The target was a nucleotidyltransferase domain protein from Spirochaetes bacterium ADurb.Bin110.

Target sequence: MTNKIEYLDRIMDKLGELNIYKVILFGSYANGSADEESDIDLIVILDEDYSPKDYDDWLEIKMKVRRVLREINNDVALNLLVYTRPQYEMIRNEMNSFQKEIHETGKVLYEKAS

Starting nanobody, numbered sequentially along its chain: QVQLAESGGGLVQAGGSLRLSCAASGRNFSFDAMGWFRQAPGKERDFVAGIEVGFGLTYYADSVKGRFTITRDNYKNTLYLQMDSLKPEDTAVYYCKGHAINFRTDEVYDVWGQGTLVTVSS

In silico complex, binder last:
Amino acid sequence: MTNKIEYLDRIMDKLGELNIYKVILFGSYANGSADEESDIDLIVILDEDYSPKDYDDWLEIKMKVRRVLREINNDVALNLLVYTRPQYEMIRNEMNSFQKEIHETGKVLYEKAS
Amino acid sequence: QVQLAESGGGLVQAGGSLRLSCAASGRNFSFDAMGWFRQAPGKERDFVAGIEVGFGLTYYADSVKGRFTITRDNYKNTLYLQMDSLKPEDTAVYYCKGHAINFRTDEVYDVWGQGTLVTVSS
């Protein structure tokens, strides 16, 4: 019931309902410093070939993933970052401290074969 | 319980600049996105600019691209809008919006500020 690894398995099972390109674990669970009160931090890249044009468009992309994970989110706090493939490519071309963290300690939980 | 407060509006000559601020206050919340909207007299409220939490991607309405810059101060939960090369058609009440998550209830909801008036004279 309280096994954090069990939550990750459930999350990946639920994300299978969506067209996913990539899932990356980051933060305390990825770097090994997680405790009982830590959020599970995920970057979810949808296998969708467009860029959001405004706030509402982008919010709908995020809510698509949040709705699928709602039951699990009742039991464990999730920090979800959701992007499409074009957004992810744009992000990968920028260098900042957050991108360095993802590169150095992030763990790819899933990546769609090309 | 979350409140947004805009400041920095005023009267400015065309070609001038203004910087709007939006301060968030409250307990047990976080934002996953914030944005600026504006409403000219007799018009619908229109999107101006948005920023997402995470990698900090920004989005702009075509009418403001290259002139306006949205930024966010993570430590203060403060959103900014730098407005340069202002035109009379930028005259509007500017509203801050946040997409908030309540930590205690897991409710997801939108929060609006009260607005700040920007008047651009020719």

All structures and binding changes described here were predicted by computation, and none was observed experimentally.

## Design 1: D32V/F55S

In the starting nanobody, the first reference, Asp32 of CDR1 formed a salt bridge with target Lys62. Phe55 of CDR2 lay in a pocket of target Ile43, Tyr83, Ile91, Phe98, Gln99 and Ile102, its backbone hydrogen-bonded to Tyr83. D32V/F55S seemed to diminish predicted affinity greatly. No reliable complex emerged. Losing either the charge or the ring could have been responsible.

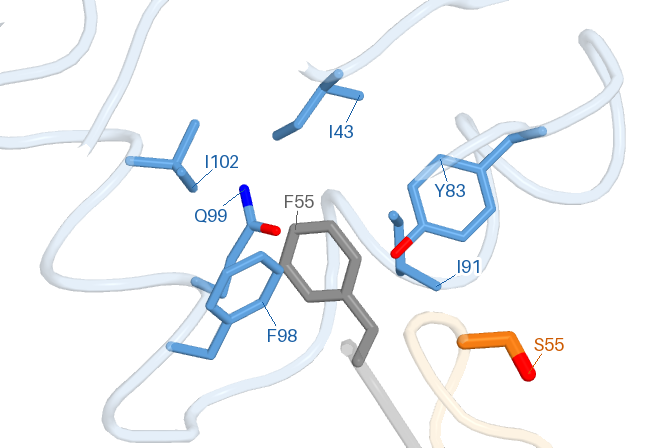
F55S beside target Ile43, Tyr83, Ile91 and Phe98, with the old side chain gray, the new one orange and target residues blue. In every panel, a dashed line is a polar contact in that particular model; the discussion ignores those that don't recur across predictions.

## Design 2: G54A/K97A

Gly54 of CDR2 grazed target Leu81, Tyr83 and Phe98, while Lys97 of CDR3 rested against target Tyr55. The G54A/K97A variant's computed affinity was far lower than the reference's. Its placement was uncertain, but the added methyl may have crowded CDR2, or shortening the lysine may have uncovered target Tyr55.

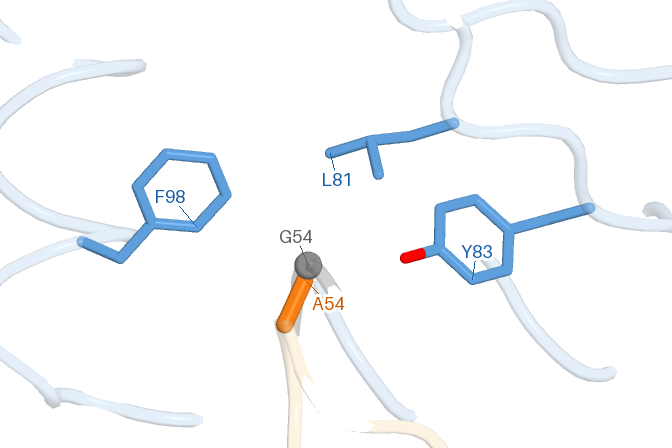
G54A with target Leu81, Tyr83 and Phe98.

## Design 3: E52Y/G98I

Glu52 of CDR2 contacted target Trp58 and hydrogen-bonded to target Tyr83, and Gly98 of CDR3 lightly touched target Tyr55. Incorporating E52Y/G98I was predicted to reduce affinity sharply. No convincing binding mode was found, perhaps because one or both larger side chains lacked room.

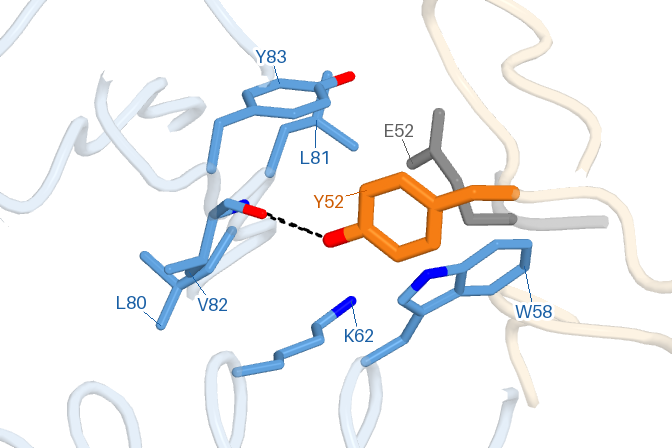
E52Y near target Trp58, Lys62 and Tyr83.

## Design 4: L57T/H99V

Leu57 of CDR2 lay against target Tyr83, Gln87 and Ile91. His99 of CDR3 touched target Leu59 and made a backbone hydrogen bond to target Tyr55. L57T/H99V appeared to weaken modelled binding severely. The complex was left undefined. Both replacements were shorter and β-branched, and may have fitted these surfaces poorly.

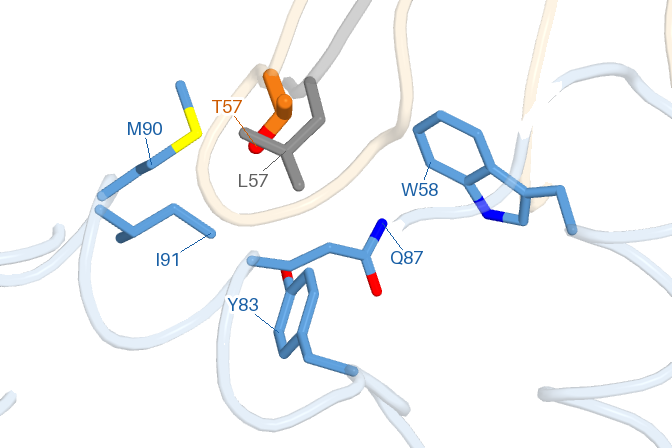
L57T with target Tyr83, Gln87 and Ile91.

## Design 5: F55L/Y59E

Binder Phe55 occupied the pocket, while Tyr59, also in CDR2, met target Pro52 and Trp58 and hydrogen-bonded to target Gln87. The F55L/Y59E variant's expected affinity fell far below the reference's. It could not be placed reliably, suggesting that at least one of these sites tolerated its smaller, nonaromatic replacement badly.

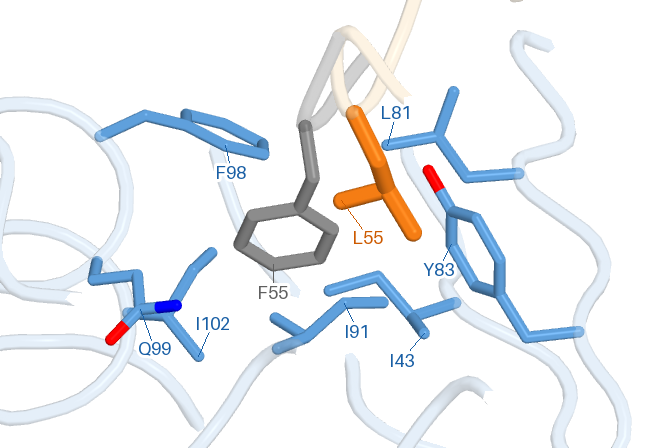
F55L, overlaid on the reference's pose, among target Ile43, Tyr83, Ile91 and Phe98.

## Design 6: D106G

Asp106 of CDR3 made only marginal contact with target Asn73. Incorporating D106G was predicted to boost affinity, and this design became the reference. Glycine touched Asn73 just as lightly, but other contacts shifted. Binder Asp32 gained a salt bridge to target Arg66, and binder Leu57 and Val108 reached target Met90 and Met63, respectively, although binder His99 lost its backbone hydrogen bond. Glycine's conformational freedom may have let the loop settle differently.

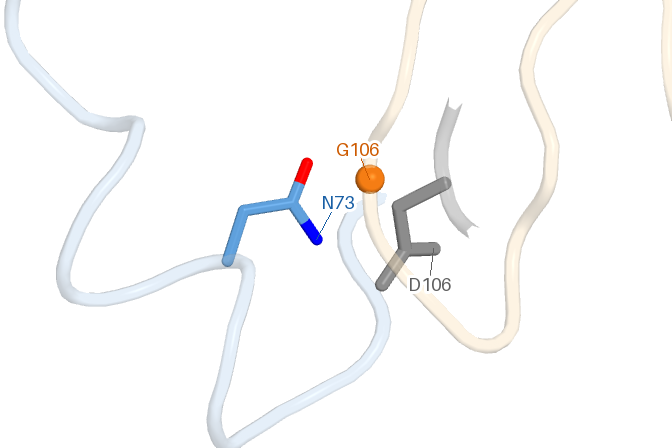
D106G beside target Asn73.

## Design 7: G35V/L57Y

Gly35 of CDR1 skimmed target Tyr55, and binder Leu57 contacted target Tyr83, Gln87, Met90 and Ile91. G35V/L57Y seemed to diminish computed affinity. Val35 now pressed on target Tyr55, but the binder's framework residue Phe37 no longer did. Tyr57 hydrogen-bonded to the backbone of target Gln87 and lost Met90. The added bulk apparently displaced existing contacts as it made new ones.

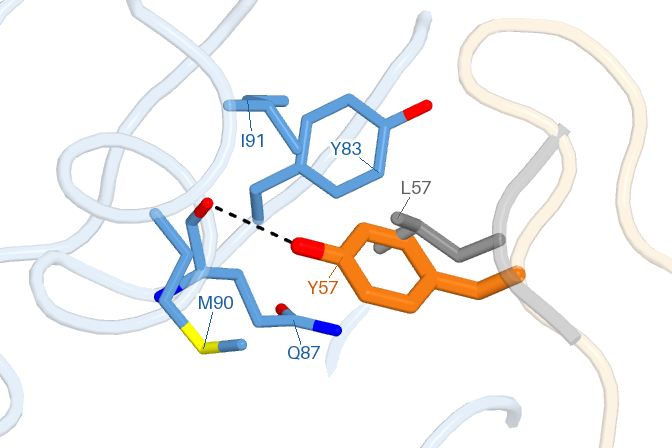
L57Y with target Tyr83, Gln87, Met90 and Ile91.

## Design 8: S30R

Ser30 of CDR1 had no consistent contact with the target. The S30R variant's predicted affinity was about the same as that of the reference, which was retained. Arg30 formed a salt bridge with target Asp39 and a hydrogen bond with target Asn79. The cost of desolvating and ordering a long side chain may have offset both.

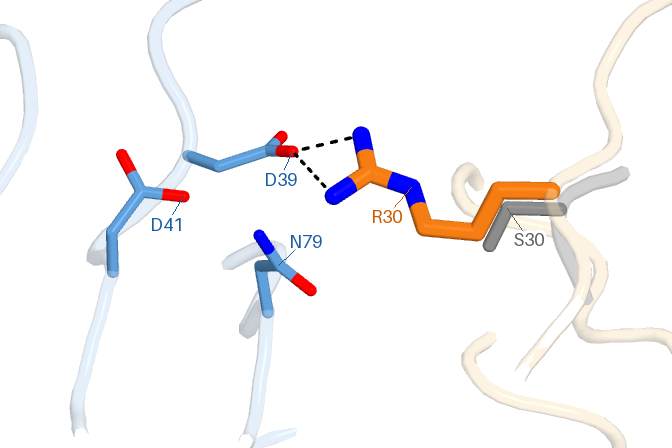
S30R near target Asp39, Asp41 and Asn79.

## Design 9: F55K

Binder Phe55 sat among target Ile43, Tyr83, Ile91, Phe98 and Gln99. Incorporating F55K was expected to reduce affinity drastically. No dependable complex was obtained. This single mutation implicated position 55 directly, probably because burying a charge in a largely nonpolar pocket is costly.

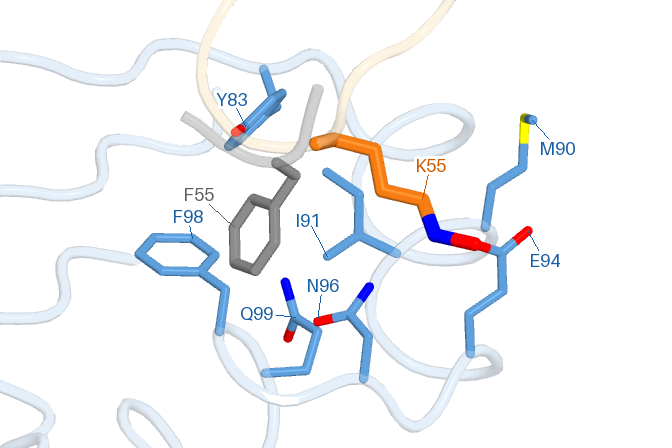
F55K with target Tyr83, Ile91, Phe98 and Gln99.

## Design 10: G54S

Binder Gly54 lay just within reach of target Leu81, Tyr83 and Phe98. G54S seemed to diminish modelled affinity greatly. The nanobody had no well-defined position on the target. As alanine had also featured in a large predicted loss, this site probably required glycine's small size or its unusual backbone angles.

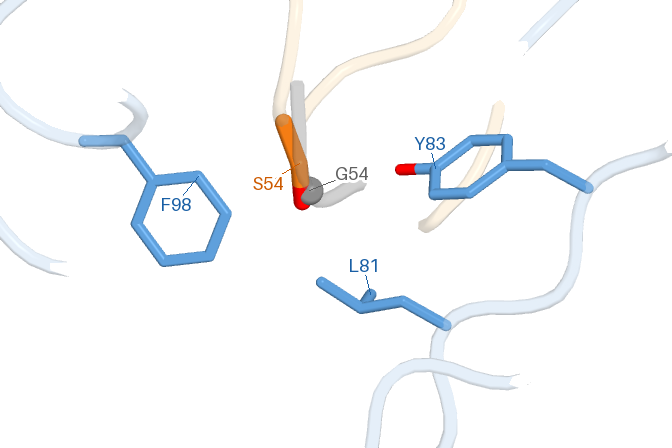
G54S beside target Leu81, Tyr83 and Phe98.

## Design 11: S30R/A33G

In CDR1, Ser30 lacked a steady partner, whereas Ala33 rested on target Tyr55 and Trp58. The S30R/A33G variant's computed affinity was far higher than the reference's, and both mutations were carried forward with D106G.

Arg30 paired with target Asp39, and Gly33 only brushed the two rings. Binder Asp32 gained contact with target Trp58, and framework Phe47 with target Asp54. Binder His99 recovered its backbone bond to target Tyr55, while binder Leu57 lost target Met90. Because S30R alone had been neutral, the gain pointed to A33G, by itself or in concert with Arg30. Removing the methyl may have let neighboring residues approach more closely.

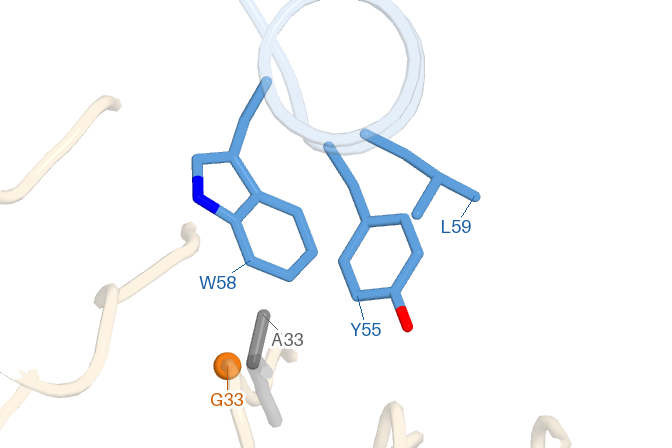
A33G with target Tyr55, Trp58 and Leu59.

## Design 12: D32L/D110W

Binder Asp32 touched target Trp58 and formed salt bridges with target Lys62 and Arg66. Asp110 of CDR3 hydrogen-bonded to target Tyr55. Incorporating D32L/D110W was predicted to reduce affinity steeply. Leu32 contacted only target Arg66, and Trp110 lay against target Tyr55 and Leu59. Nonpolar contact apparently could not replace the lost polar bonds, even though binder Glu52 picked up a salt bridge to target Lys62.

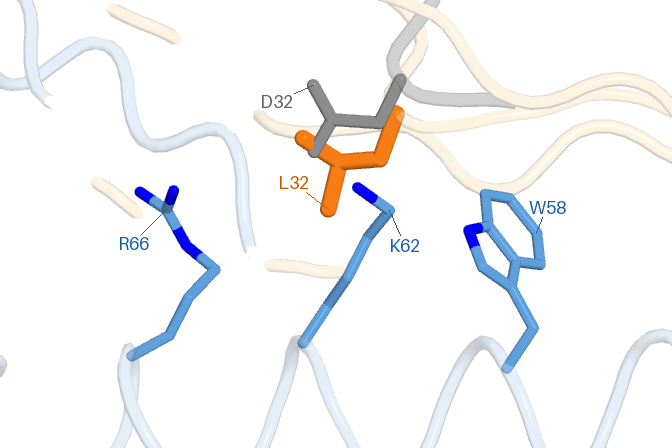
D32L near target Trp58, Lys62 and Arg66.

## Design 13: R30H/F55V

Binder Arg30 was paired with target Asp39, and binder Phe55 filled the pocket. R30H/F55V appeared to lower predicted affinity. His30 lost the salt bridge and only grazed target Arg66 and Leu78. Val55 kept the backbone bond to target Tyr83 but no longer reached target Ile43, Gln99 or Ile102. An underfilled pocket was a plausible cause, though the two mutations were not separated.

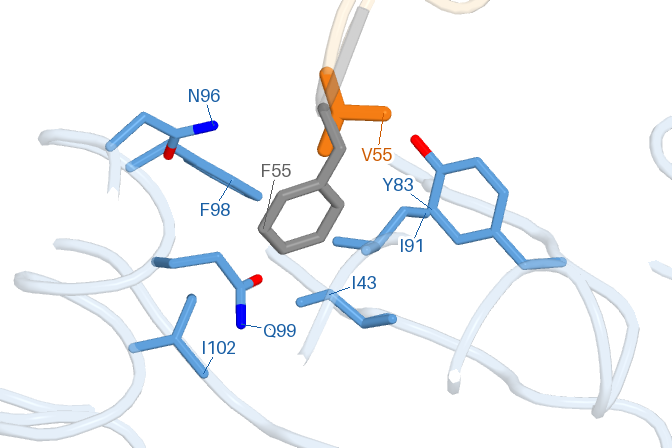
F55V among target Ile43, Tyr83, Ile91, Phe98 and Ile102.

## Design 14: Y59M/V108D

Binder Tyr59 contacted target Pro52 and Trp58, and Val108 of CDR3 leaned on target Arg66. The Y59M/V108D variant's modelled affinity was higher than the reference's, and it became the new reference.

Met59 kept the tyrosine's partners and added target Lys53 and Asp54. Asp108 touched target Met63 and formed a salt bridge with target Arg66, which also bonded to the backbone of binder Gly106 but gave up its bridge to binder Asp32. The flexible methionine, the complementary charge or both may have helped.

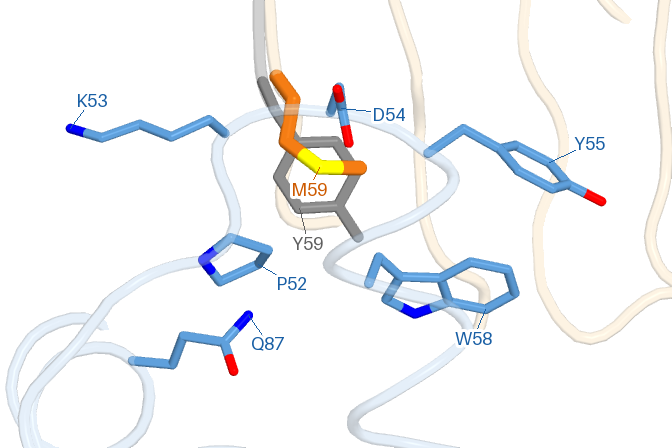
Y59M with target Pro52, Lys53, Asp54 and Trp58.

## Design 15: F55Y/G98R

Binder Phe55 reached target Ile43 within the pocket, and binder Gly98 scarcely met target Tyr55. Incorporating F55Y/G98R was expected to reduce affinity greatly. The new tyrosine hydrogen-bonded to target Gln99 but lost Ile43. Arg98 gained no substantial contact, binder Asp32 and His99 lost target Trp58, and binder Gly106 lost its bond to target Arg66. The hydroxyl may have suited the pocket poorly, or the arginine may have disturbed CDR3.

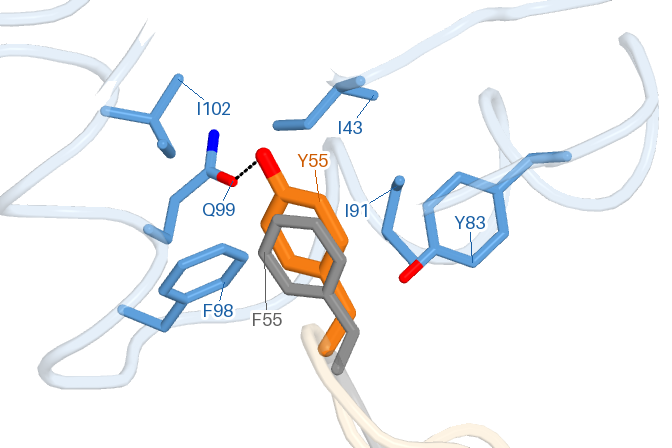
F55Y with target Ile43, Tyr83, Phe98 and Gln99.

## Design 16: L57T/M59Y

Binder Leu57 covered target Tyr83, Gln87 and Ile91, while binder Met59 ran along target Pro52, Lys53, Asp54 and Trp58. L57T/M59Y seemed to diminish computed affinity. Thr57 retained only Ile91. The restored Tyr59 hydrogen-bonded to target Gln87 but gave up Lys53 and Asp54. Reduced packing at either position probably outweighed that bond.

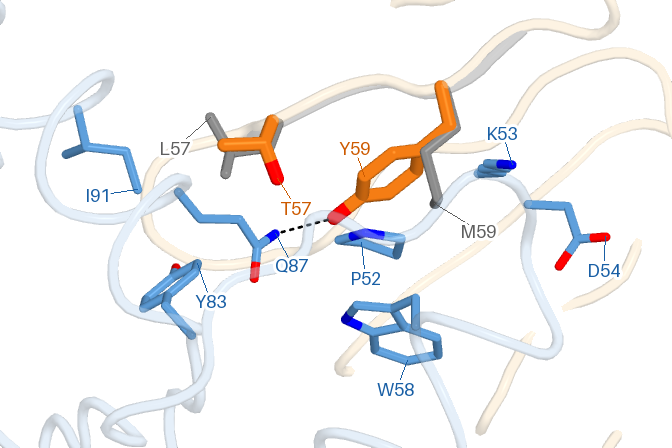
L57T and M59Y near target Pro52, Trp58, Tyr83, Gln87 and Ile91.

## Design 17: R30K

In the current reference, binder Arg30 hydrogen-bonded to the backbone of target Leu78. The R30K variant's predicted affinity was essentially that of the reference, which was kept. Lys30 made only glancing contact with target Asp39 and Asn79, again suggesting that bonds from position 30 contributed little.

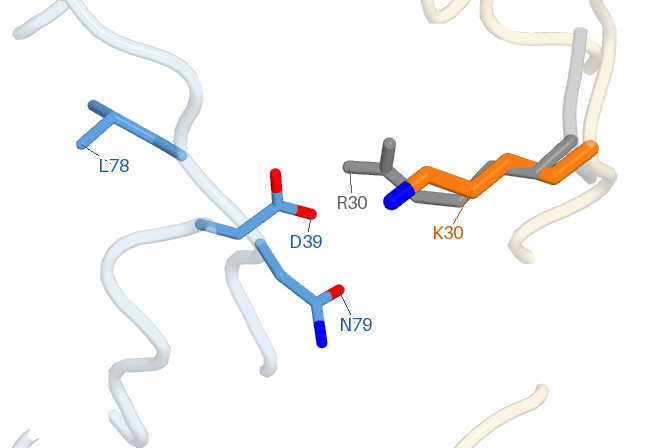
R30K beside target Asp39, Leu78 and Asn79.

## Design 18: E52I/F55V

Binder Glu52 touched target Trp58 and hydrogen-bonded to target Tyr83, as did the backbone of binder Phe55 to the same tyrosine. Incorporating E52I/F55V was predicted to reduce affinity sharply. Both hydrogen bonds disappeared. Ile52 kept only target Trp58, and Val55 only target Tyr83 and Ile91. Losing these polar anchors probably compounded the poor filling of the pocket.

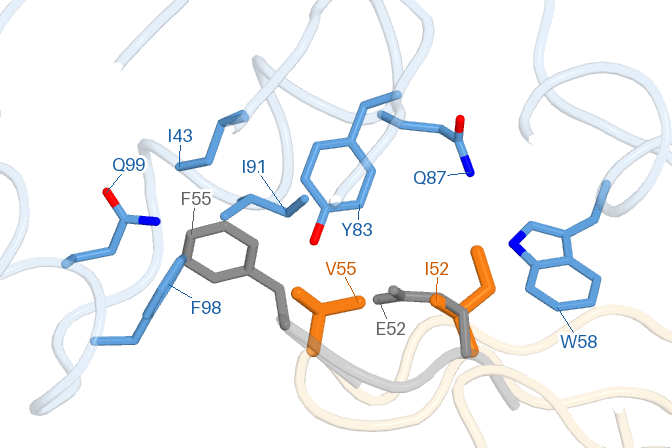
E52I and F55V with target Ile43, Trp58, Tyr83, Ile91 and Phe98.

## The final design

Design 14 was the best overall, carrying S30R/A33G/Y59M/D106G/V108D. Its predicted binding was far stronger than that of the starting nanobody, and its interface was modelled with confidence.

Final sequence: QVQLAESGGGLVQAGGSLRLSCAASGRNFRFDGMGWFRQAPGKERDFVAGIEVGFGLTMYADSVKGRFTITRDNYKNTLYLQMDSLKPEDTAVYYCKGHAINFRTGEDYDVWGQGTLVTVSS

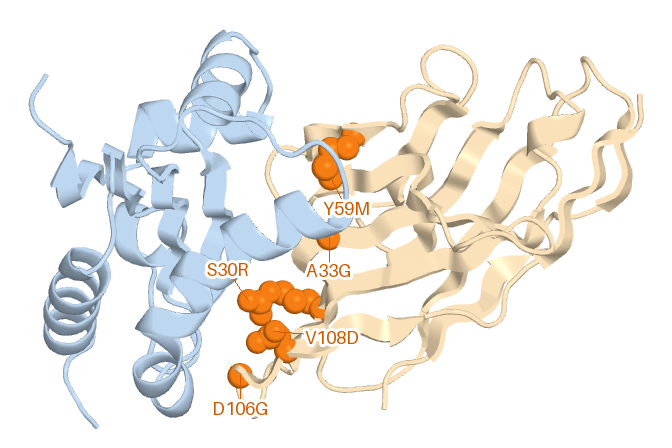
The final complex, with the target pale blue, the binder pale orange and side chains that differ from the start as orange spheres.

## What the predictions favored

In CDR2, the predictions favored phenylalanine at position 55, filling the pocket around target Ile43, Tyr83, Ile91 and Phe98. Every design that replaced it fared worse, although only lysine was tried alone. Around it, the preferred binder residues were glycine at 54, glutamate at 52 to bond with target Tyr83, and leucine at 57 and methionine at 59 for broad packing. Apart from Gly54, these preferences rested on paired mutations.

On the target helix, Tyr55 was surrounded by binder Phe37, Phe47, Lys97, His99 and Asp110, while target Lys62 and Arg66 were matched by aspartates at binder positions 32 and 108. Glycine was favored at binder positions 33 and 106, apparently because it let other residues fit better. Position 30 was comparatively tolerant.

The predictions argued against shrinking or charging binder residue 55, giving Gly54 a side chain, or trading the acids at 32, 52 and 110 for hydrophobic residues. Designs that added bulk at binder Gly35 or Gly98 also fared worse, though each carried a second mutation. A new hydrogen bond or salt bridge did not by itself ensure stronger predicted binding, particularly when existing packing was lost.